The target was the FAD assembly factor SdhE from Chromatiales.

Target sequence: MSRSSFREKERLQWQCRRGMLELDCLLRRFLDEQYELLSEELQARFRRLLREADPHIYQWLLTAPEEVPEQYVELIRAIRAET

Starting binder sequence: PPLSFEERLAARNLGLSEAEARRVKRALERAMDAYFEVEGSGKVRAFRRVLRRAGYPGVSDADIQEFIDFVAENLEESPLVHANYLLRIIRRAQ

Folding the sequences together gives this model.
């Protein structure tokens, strides 16, 4: 049993708390409902996305999806489709 | 657009430049990686390394343990709350 996998969910939950209600809800819902179904590659991209600056994540998910970096396009589309 | 984490931290703390807020944010991120990945008493050593690399070598092990305990009891609070507490610990050493 890996201790890192034991704590990974808690870490991701912490990283989803950006202090912006709409963004926090969107990220947390995706984490709870879709993350474990993703390929390893997309899971790694989600983990990278959570380390980006809050204004960038907000912009990509909520206000200007046309400015999404190529590495995140598939992931952002998936997060946004979860309405 | 919303304020960045650095801007929010600086707005809540007298005399904190945006550059130092960025250093504290980065230090918090790395410290929290260690929090979730390193077990037991090893956390203090890992945090000490993070703080030294961030430019804060004077933070005592007792203060590091205090921060670890704060996080453990307040994990559901926002990262901004954790950053404020970390900054308080850092400033004690200065």
């Amino acid at each position: 049993m890996s201790r890192s996998s034991f704590r990974e969910k808690e870490r991701l939950q912490w990283q989803c708390r950006r202090g912006m209600l709409e963004l926090d809800c969107l990220l947390r819902r995706f984490l709870d409902e879709q993350y474990e179904l993703l390929s390893e590659e997309l899971q790694a991209r989600f983990r990278r996305l959570l380390r980006e600056a809050d204004p960038h994540i907000y912009q990509w998910l909520l206000t200007a999806p046309e400015e999404v970096p190529e590495q995140y396009v598939e992931l952002i589309r998936a997060i946004r489709a979860e309405t | 657009p919303p304020l960045s984490f650095e801007e929010r931290l600086a707005a809540r703390n007298l005399g904190l430049s945006e550059a130092e807020a960025r250093r504290v944010k980065r230090a918090l991120e790395r410290a929290m990686d260690a929090y979730f990945e390193v077990e037991g008493s090893g956390k203090v050593r890992a945090f000490r390394r993070v703080l030294r690399r961030a430019g804060y070598p004077g933070v005592s092990d007792a203060d590091i343990q205090e921060f670890i305990d704060f996080v453990a009891e307040n994990l559901e609070e926002s990262p901004l709350v954790h950053a404020n507490y970390l900054l308080r610990i850092i400033r004690r050493a200065q």

All structures and outcomes described here were predicted by a model, and none was measured in an experiment.

## Variant 1: position 35

Changing Y to W at position 35, in the binder's second helix, left predicted binding unchanged. The tyrosine had only grazed target R7, and the tryptophan found no lasting contact. Binder E39 gained a salt bridge to R7 without evident benefit, and the starting sequence remained the working design.

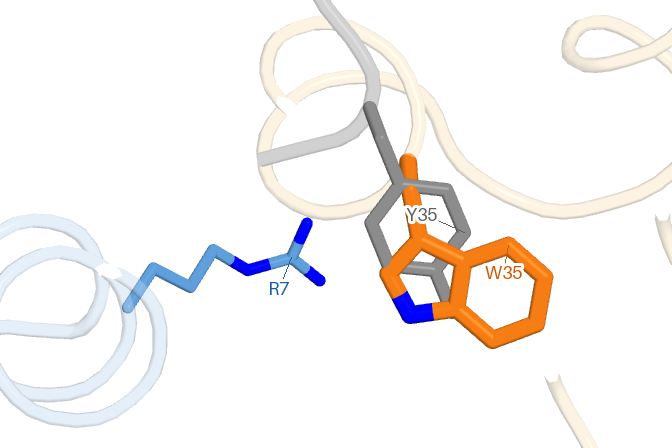
Y to W at binder position 35 is shown near target R7, with the old side chain in gray, the new one in orange and the target residue in blue. These views use one predicted model apiece and draw its polar contacts as dashes; the discussion ignores those that don't recur across predictions.

## Variant 2: position 82

With H to Q at position 82, in the fifth helix, the modelled interaction got weaker. Histidine had both hydrogen-bonded to target W14 and packed against it, whereas glutamine kept only the hydrogen bond. That bond alone was apparently no substitute for the histidine, and the change was dropped.

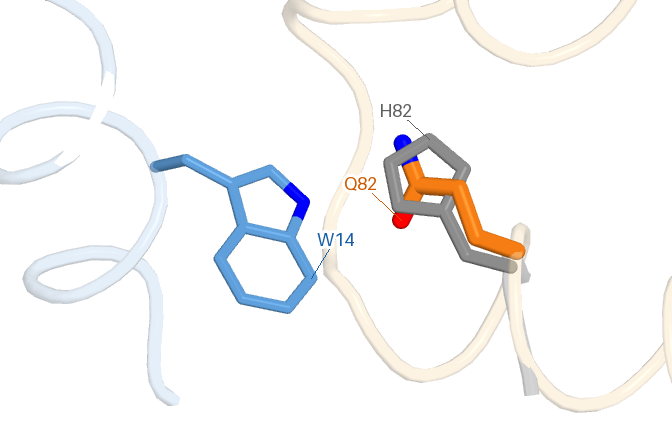
H to Q at binder position 82 is shown beside target W14.

## Variant 3: positions 32 and 82

Combining M to F at position 32 with H to V at position 82 made the design far less likely to bind, by the model. Both original residues had rested against target W14, from the second and fifth helices respectively. The variant could not be placed reliably on the target, so its contacts were unknown and neither change could be blamed alone. Both were discarded.

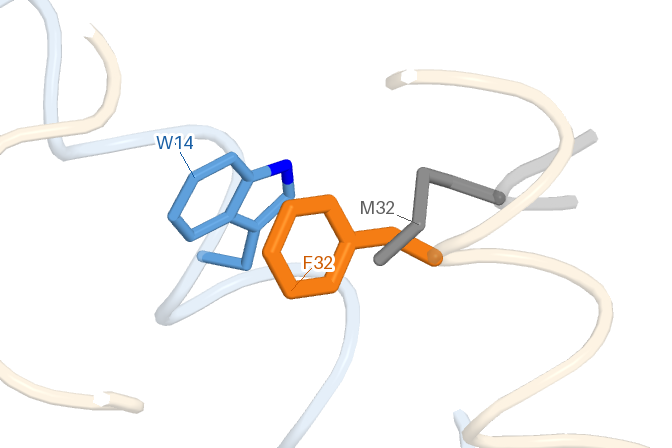
M to F at binder position 32 is shown beside target W14.

## Variant 4: position 82

Changing H to P at position 82 improved predicted binding, and this variant became the working design. Proline gave up the hydrogen bond to target W14 and only brushed its ring, so the contacts did not explain the gain. Proline restricts the backbone and may have favored a useful local shape in a way glutamine could not.

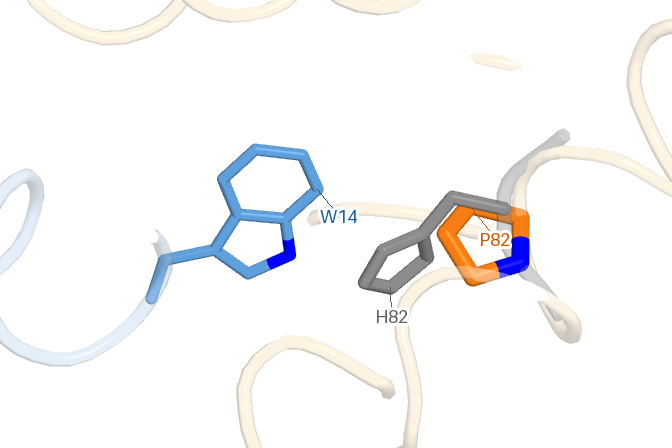
H to P at binder position 82 is shown with target W14.

## Variant 5: position 28

A change of L to F at position 28, in the second helix, made no appreciable difference to predicted binding. Both side chains packed against target W14, suggesting that either an aliphatic or an aromatic group could supply the nonpolar surface. The working design kept leucine.

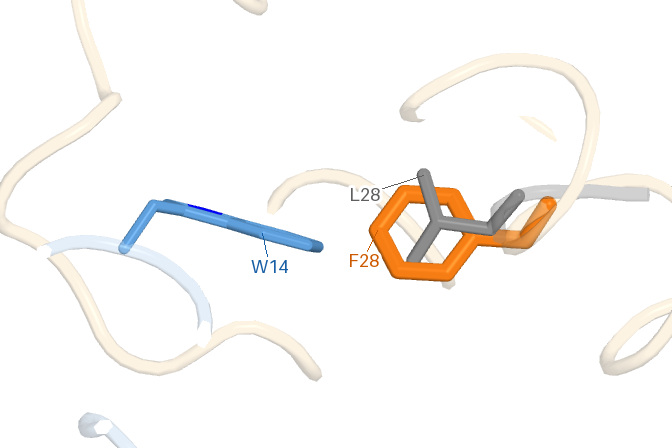
L to F at binder position 28 is shown next to target W14.

## Variant 6: positions 2 and 8

Together, P to L at position 2 and R to A at position 8 greatly reduced predicted binding, and neither was kept. In the binder's opening loop, leucine lay against target M20 and Y58 as proline had. In the first helix, however, alanine lost the arginine's salt bridge to target D54 and its hydrogen bond to the backbone of target R18. A backbone hydrogen bond between binder Y35 and target R7 also disappeared. The missing arginine seemed the likelier cause, although this pair did not isolate it.

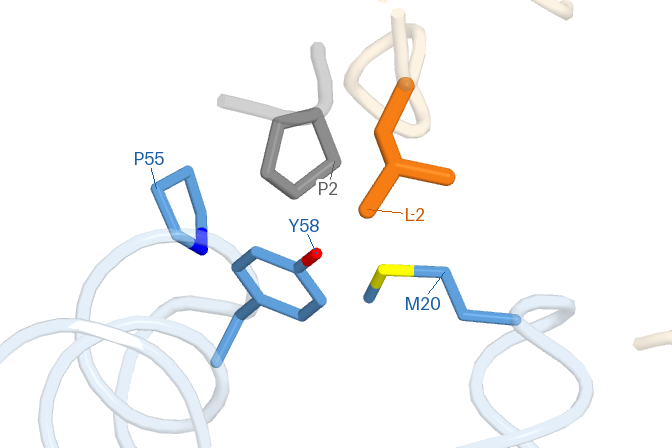
P to L at binder position 2 is shown with target M20, P55 and Y58.

## Variant 7: position 75

After a change of L to I at position 75, the modelled interaction was about as strong as before. This loop residue retained its backbone hydrogen bond to target R17 and added packing against target W14. The extra contact brought no clear advantage, so leucine stayed.

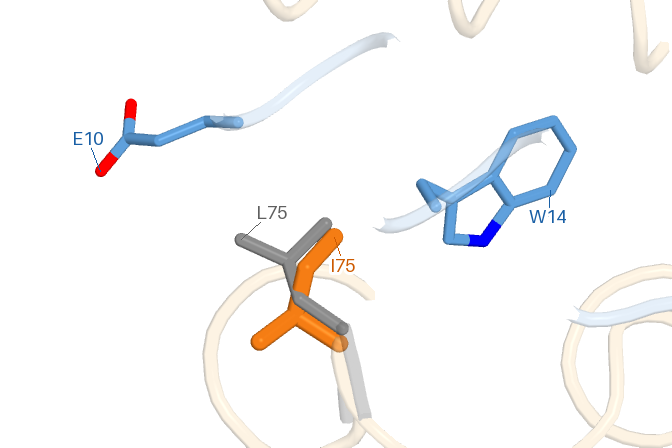
L to I at binder position 75 is shown with target E10 and W14.

## Variant 8: position 8

Changing R to W at position 8 was expected to hurt binding severely. Tryptophan made no steady contact with the target, forfeiting the links to its D54 and the backbone of its R18, and the bond between binder Y35 and target R7 was again lost. Arginine offers a positive charge and several hydrogen-bond donors at the end of a long chain, which aromatic bulk evidently could not replace. The working design retained R8.

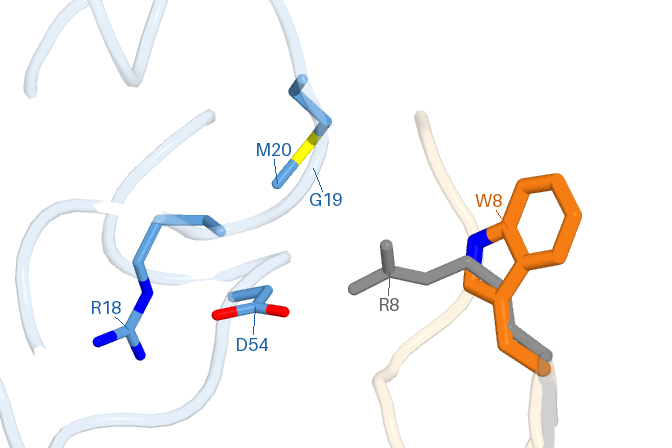
R to W at binder position 8 is shown among target R18, G19, M20 and D54.

## Variant 9: position 33

With D to Q at position 33, in the second helix, predicted binding fell sharply. Aspartate had formed a salt bridge with target R51, while the neutral glutamine made only glancing contact with target R11. Polarity without a negative charge appeared insufficient here, and the change was set aside.

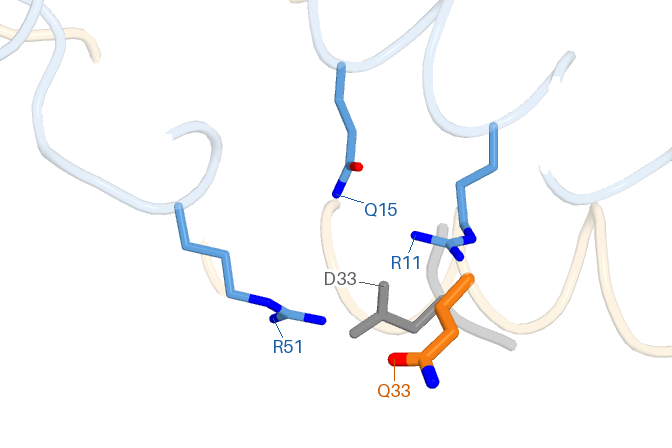
D to Q at binder position 33 is shown with target R11, Q15 and R51.

## Variant 10: positions 36 and 37

Changing F to W at position 36 and E to D at position 37, neighbors in the second helix, weakened the modelled interaction. Phenylalanine had packed against target E10, R11 and W14 and made a backbone hydrogen bond to target R7; tryptophan kept only the E10 and R11 contacts. Residue 37 exchanged a faint contact with R7 for a salt bridge to R11, and binder E39 gained one to R7. The new ion pairs may have been worth less than what position 36 lost, but the changes were not separated. Neither was carried forward.

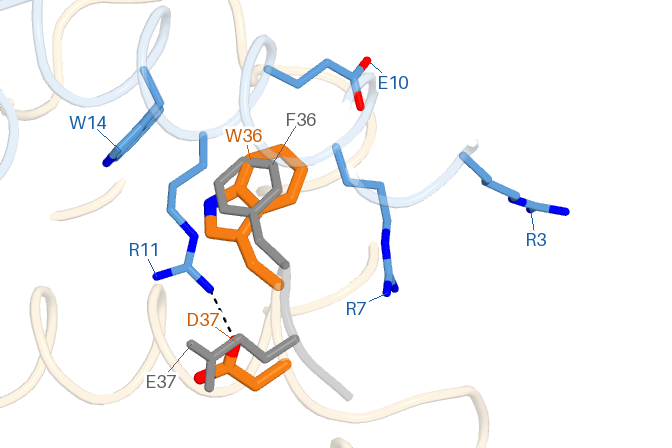
F to W at binder position 36 and E to D at position 37 are shown with target R3, R7, E10, R11 and W14.

## Variant 11: positions 2 and 75

Pairing P to I at position 2 with L to M at position 75 made the design more likely to bind, by the model. Isoleucine preserved the packing against target M20 and Y58 and also reached target P55. Methionine kept the backbone hydrogen bond to target R17 and added contact with target W14. Broader nonpolar packing was a plausible explanation, although isoleucine at position 75 had reached W14 without benefit. Neither change could take sole credit, and both entered the working design.

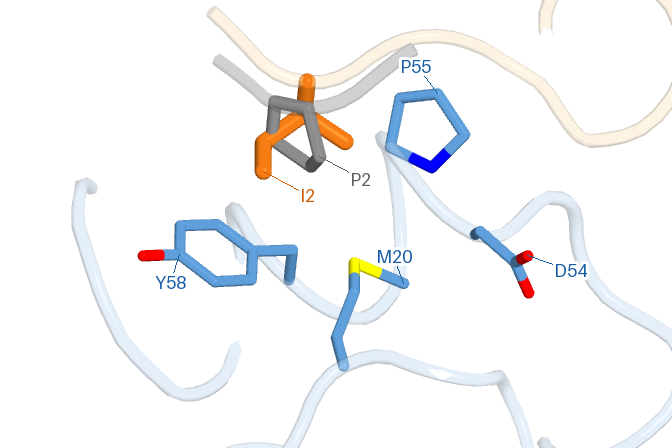
P to I at binder position 2 is shown with target M20, D54, P55 and Y58.

## Variant 12: positions 28 and 76

With L to S at position 28 and E to K at position 76, predicted binding was greatly reduced. Leucine had lain against target W14, and the loop glutamate against target R17. No dependable arrangement of the complex emerged for the variant. Serine may have removed needed nonpolar surface, or lysine may have been repelled by the arginine, but these effects could not be told apart. The working design was left as it was.

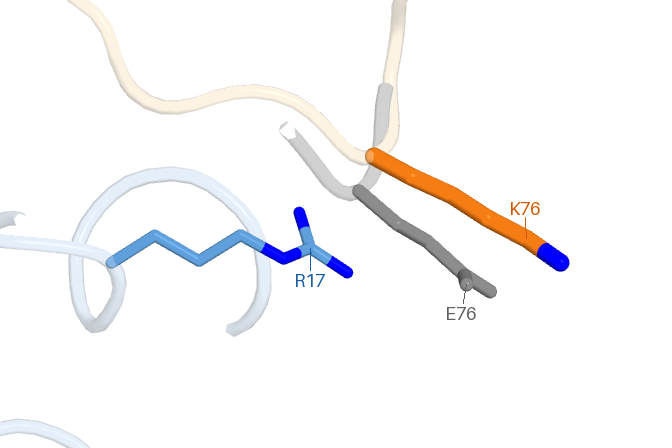
E to K at binder position 76 is shown beside target R17.

## Variant 13: positions 32 and 35

Changing M to E at position 32 and Y to F at position 35 made the modelled interaction much weaker. Glutamate still touched target W14, and it added packing and a hydrogen bond with target Q15 and a salt bridge to target R51. Binder D33 and E37 gained salt bridges to target R11, as did binder E39 to target R7.

Against this, residue 35 lost its backbone hydrogen bond to R7, and binder L28 no longer packed against W14. A charge in this nonpolar cluster may have cost more than the new ion pairs returned, though the change at position 35 could also have contributed. Both changes were dropped.

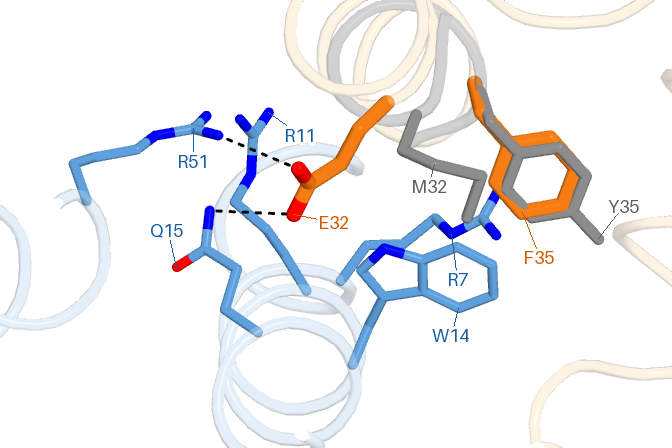
M to E at binder position 32 and Y to F at position 35 are shown with target R7, R11, W14, Q15 and R51.

## Variant 14: position 36

A change of F to D at position 36 left the design far less likely to bind, by the model, and was not kept. The phenyl ring had covered target E10, R11 and W14, whereas the variant had no trustworthy placement on the target. Aspartate presumably removed that broad packing surface, and may also have brought a like charge close to E10.

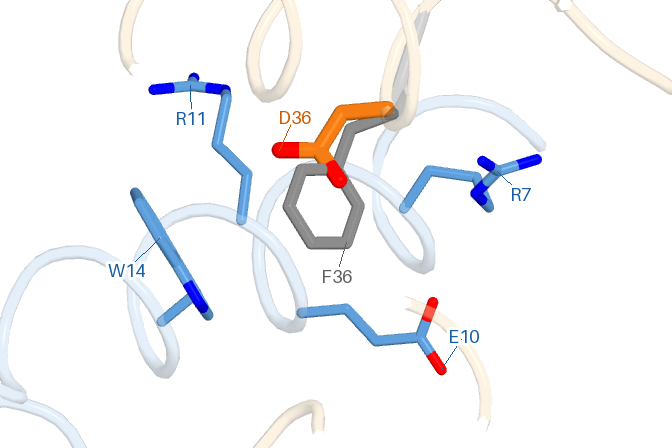
F to D at binder position 36 is shown with target R7, E10, R11 and W14, with the variant laid onto the working design's pose.

## Variant 15: position 2

Changing I to L at position 2 reduced predicted binding. Leucine met the same target residues, M20, P55 and Y58, and binder F36 gained packing against target R7, so the contacts offered no clear reason. Isoleucine branches closer to the backbone and may have fitted this patch more closely. It stayed in the working design.

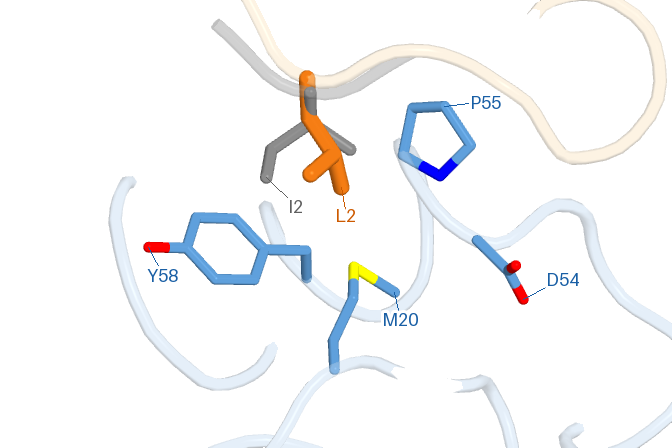
I to L at binder position 2 is shown against target M20, D54, P55 and Y58.

## Variant 16: position 2

With I to W at position 2, the modelled interaction got far weaker. Tryptophan also packed against target M20, P55 and Y58, but the backbone hydrogen bond between binder Y35 and target R7 was lost. Accommodating the large ring may have shifted the binder on the target. Isoleucine was again retained.

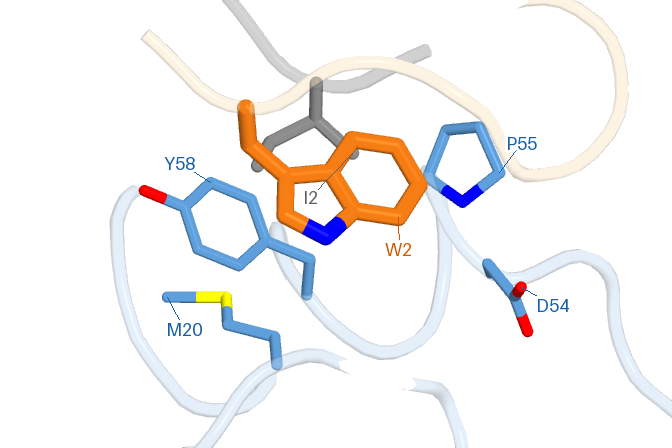
I to W at binder position 2 is shown against target M20, D54, P55 and Y58.

## Variant 17: position 14

Changing L to P at position 14, in a binder loop, was expected to help binding, and the change joined the working design. Neither residue made steady contact with the target, although binder F36 gained packing against target R7. That contact had also appeared with I to L at position 2, so it was not a sufficient explanation. Proline may instead have acted indirectly by stiffening the loop.

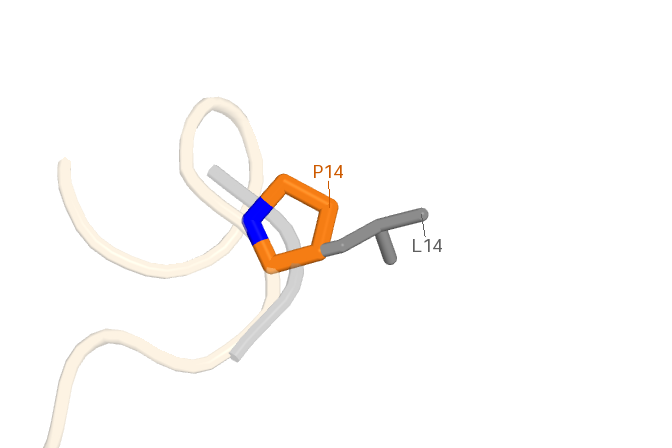
L to P at binder position 14 is shown, with no target residue near enough to be drawn.

## The resulting design

The best design overall carried P to I at position 2, L to P at position 14, L to M at position 75 and H to P at position 82. By the model, it was far more likely to bind than the starting sequence, and its interface was predicted with confidence.

Final binder sequence: PILSFEERLAARNPGLSEAEARRVKRALERAMDAYFEVEGSGKVRAFRRVLRRAGYPGVSDADIQEFIDFVAENMEESPLVPANYLLRIIRRAQ

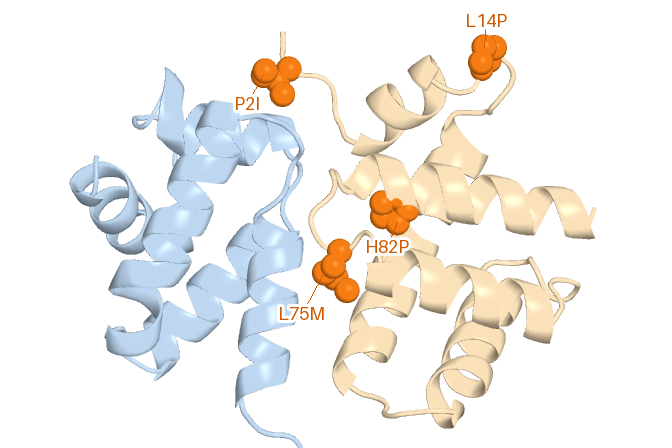
The whole final complex is shown with the target in pale blue, the binder in pale orange and the side chains that differ from the start as orange spheres.

## What the predictions favored

The predictions favored a binder that surrounded target W14 with nonpolar side chains, here L28, M32, F36, M75 and P79. Position 28 tolerated phenylalanine, and position 75 accepted leucine, isoleucine or methionine while keeping its backbone hydrogen bond to target R17. At a second patch, formed by target M20, P55 and Y58, isoleucine at binder position 2 did better than leucine and much better than tryptophan. Proline was preferred at binder positions 14 and 82, despite little or no target contact.

Two charged binder residues stood out: arginine at position 8, reaching target D54 and the backbone of target R18, and aspartate at position 33, paired with target R51. The predictions argued against removing either charge or placing aspartate at position 36. With less certainty, because the changes came in pairs, they also disfavored serine at 28, glutamate or phenylalanine at 32, tryptophan at 36 and lysine at 76. Additional salt bridges did not rescue variants that had lost packing against target W14.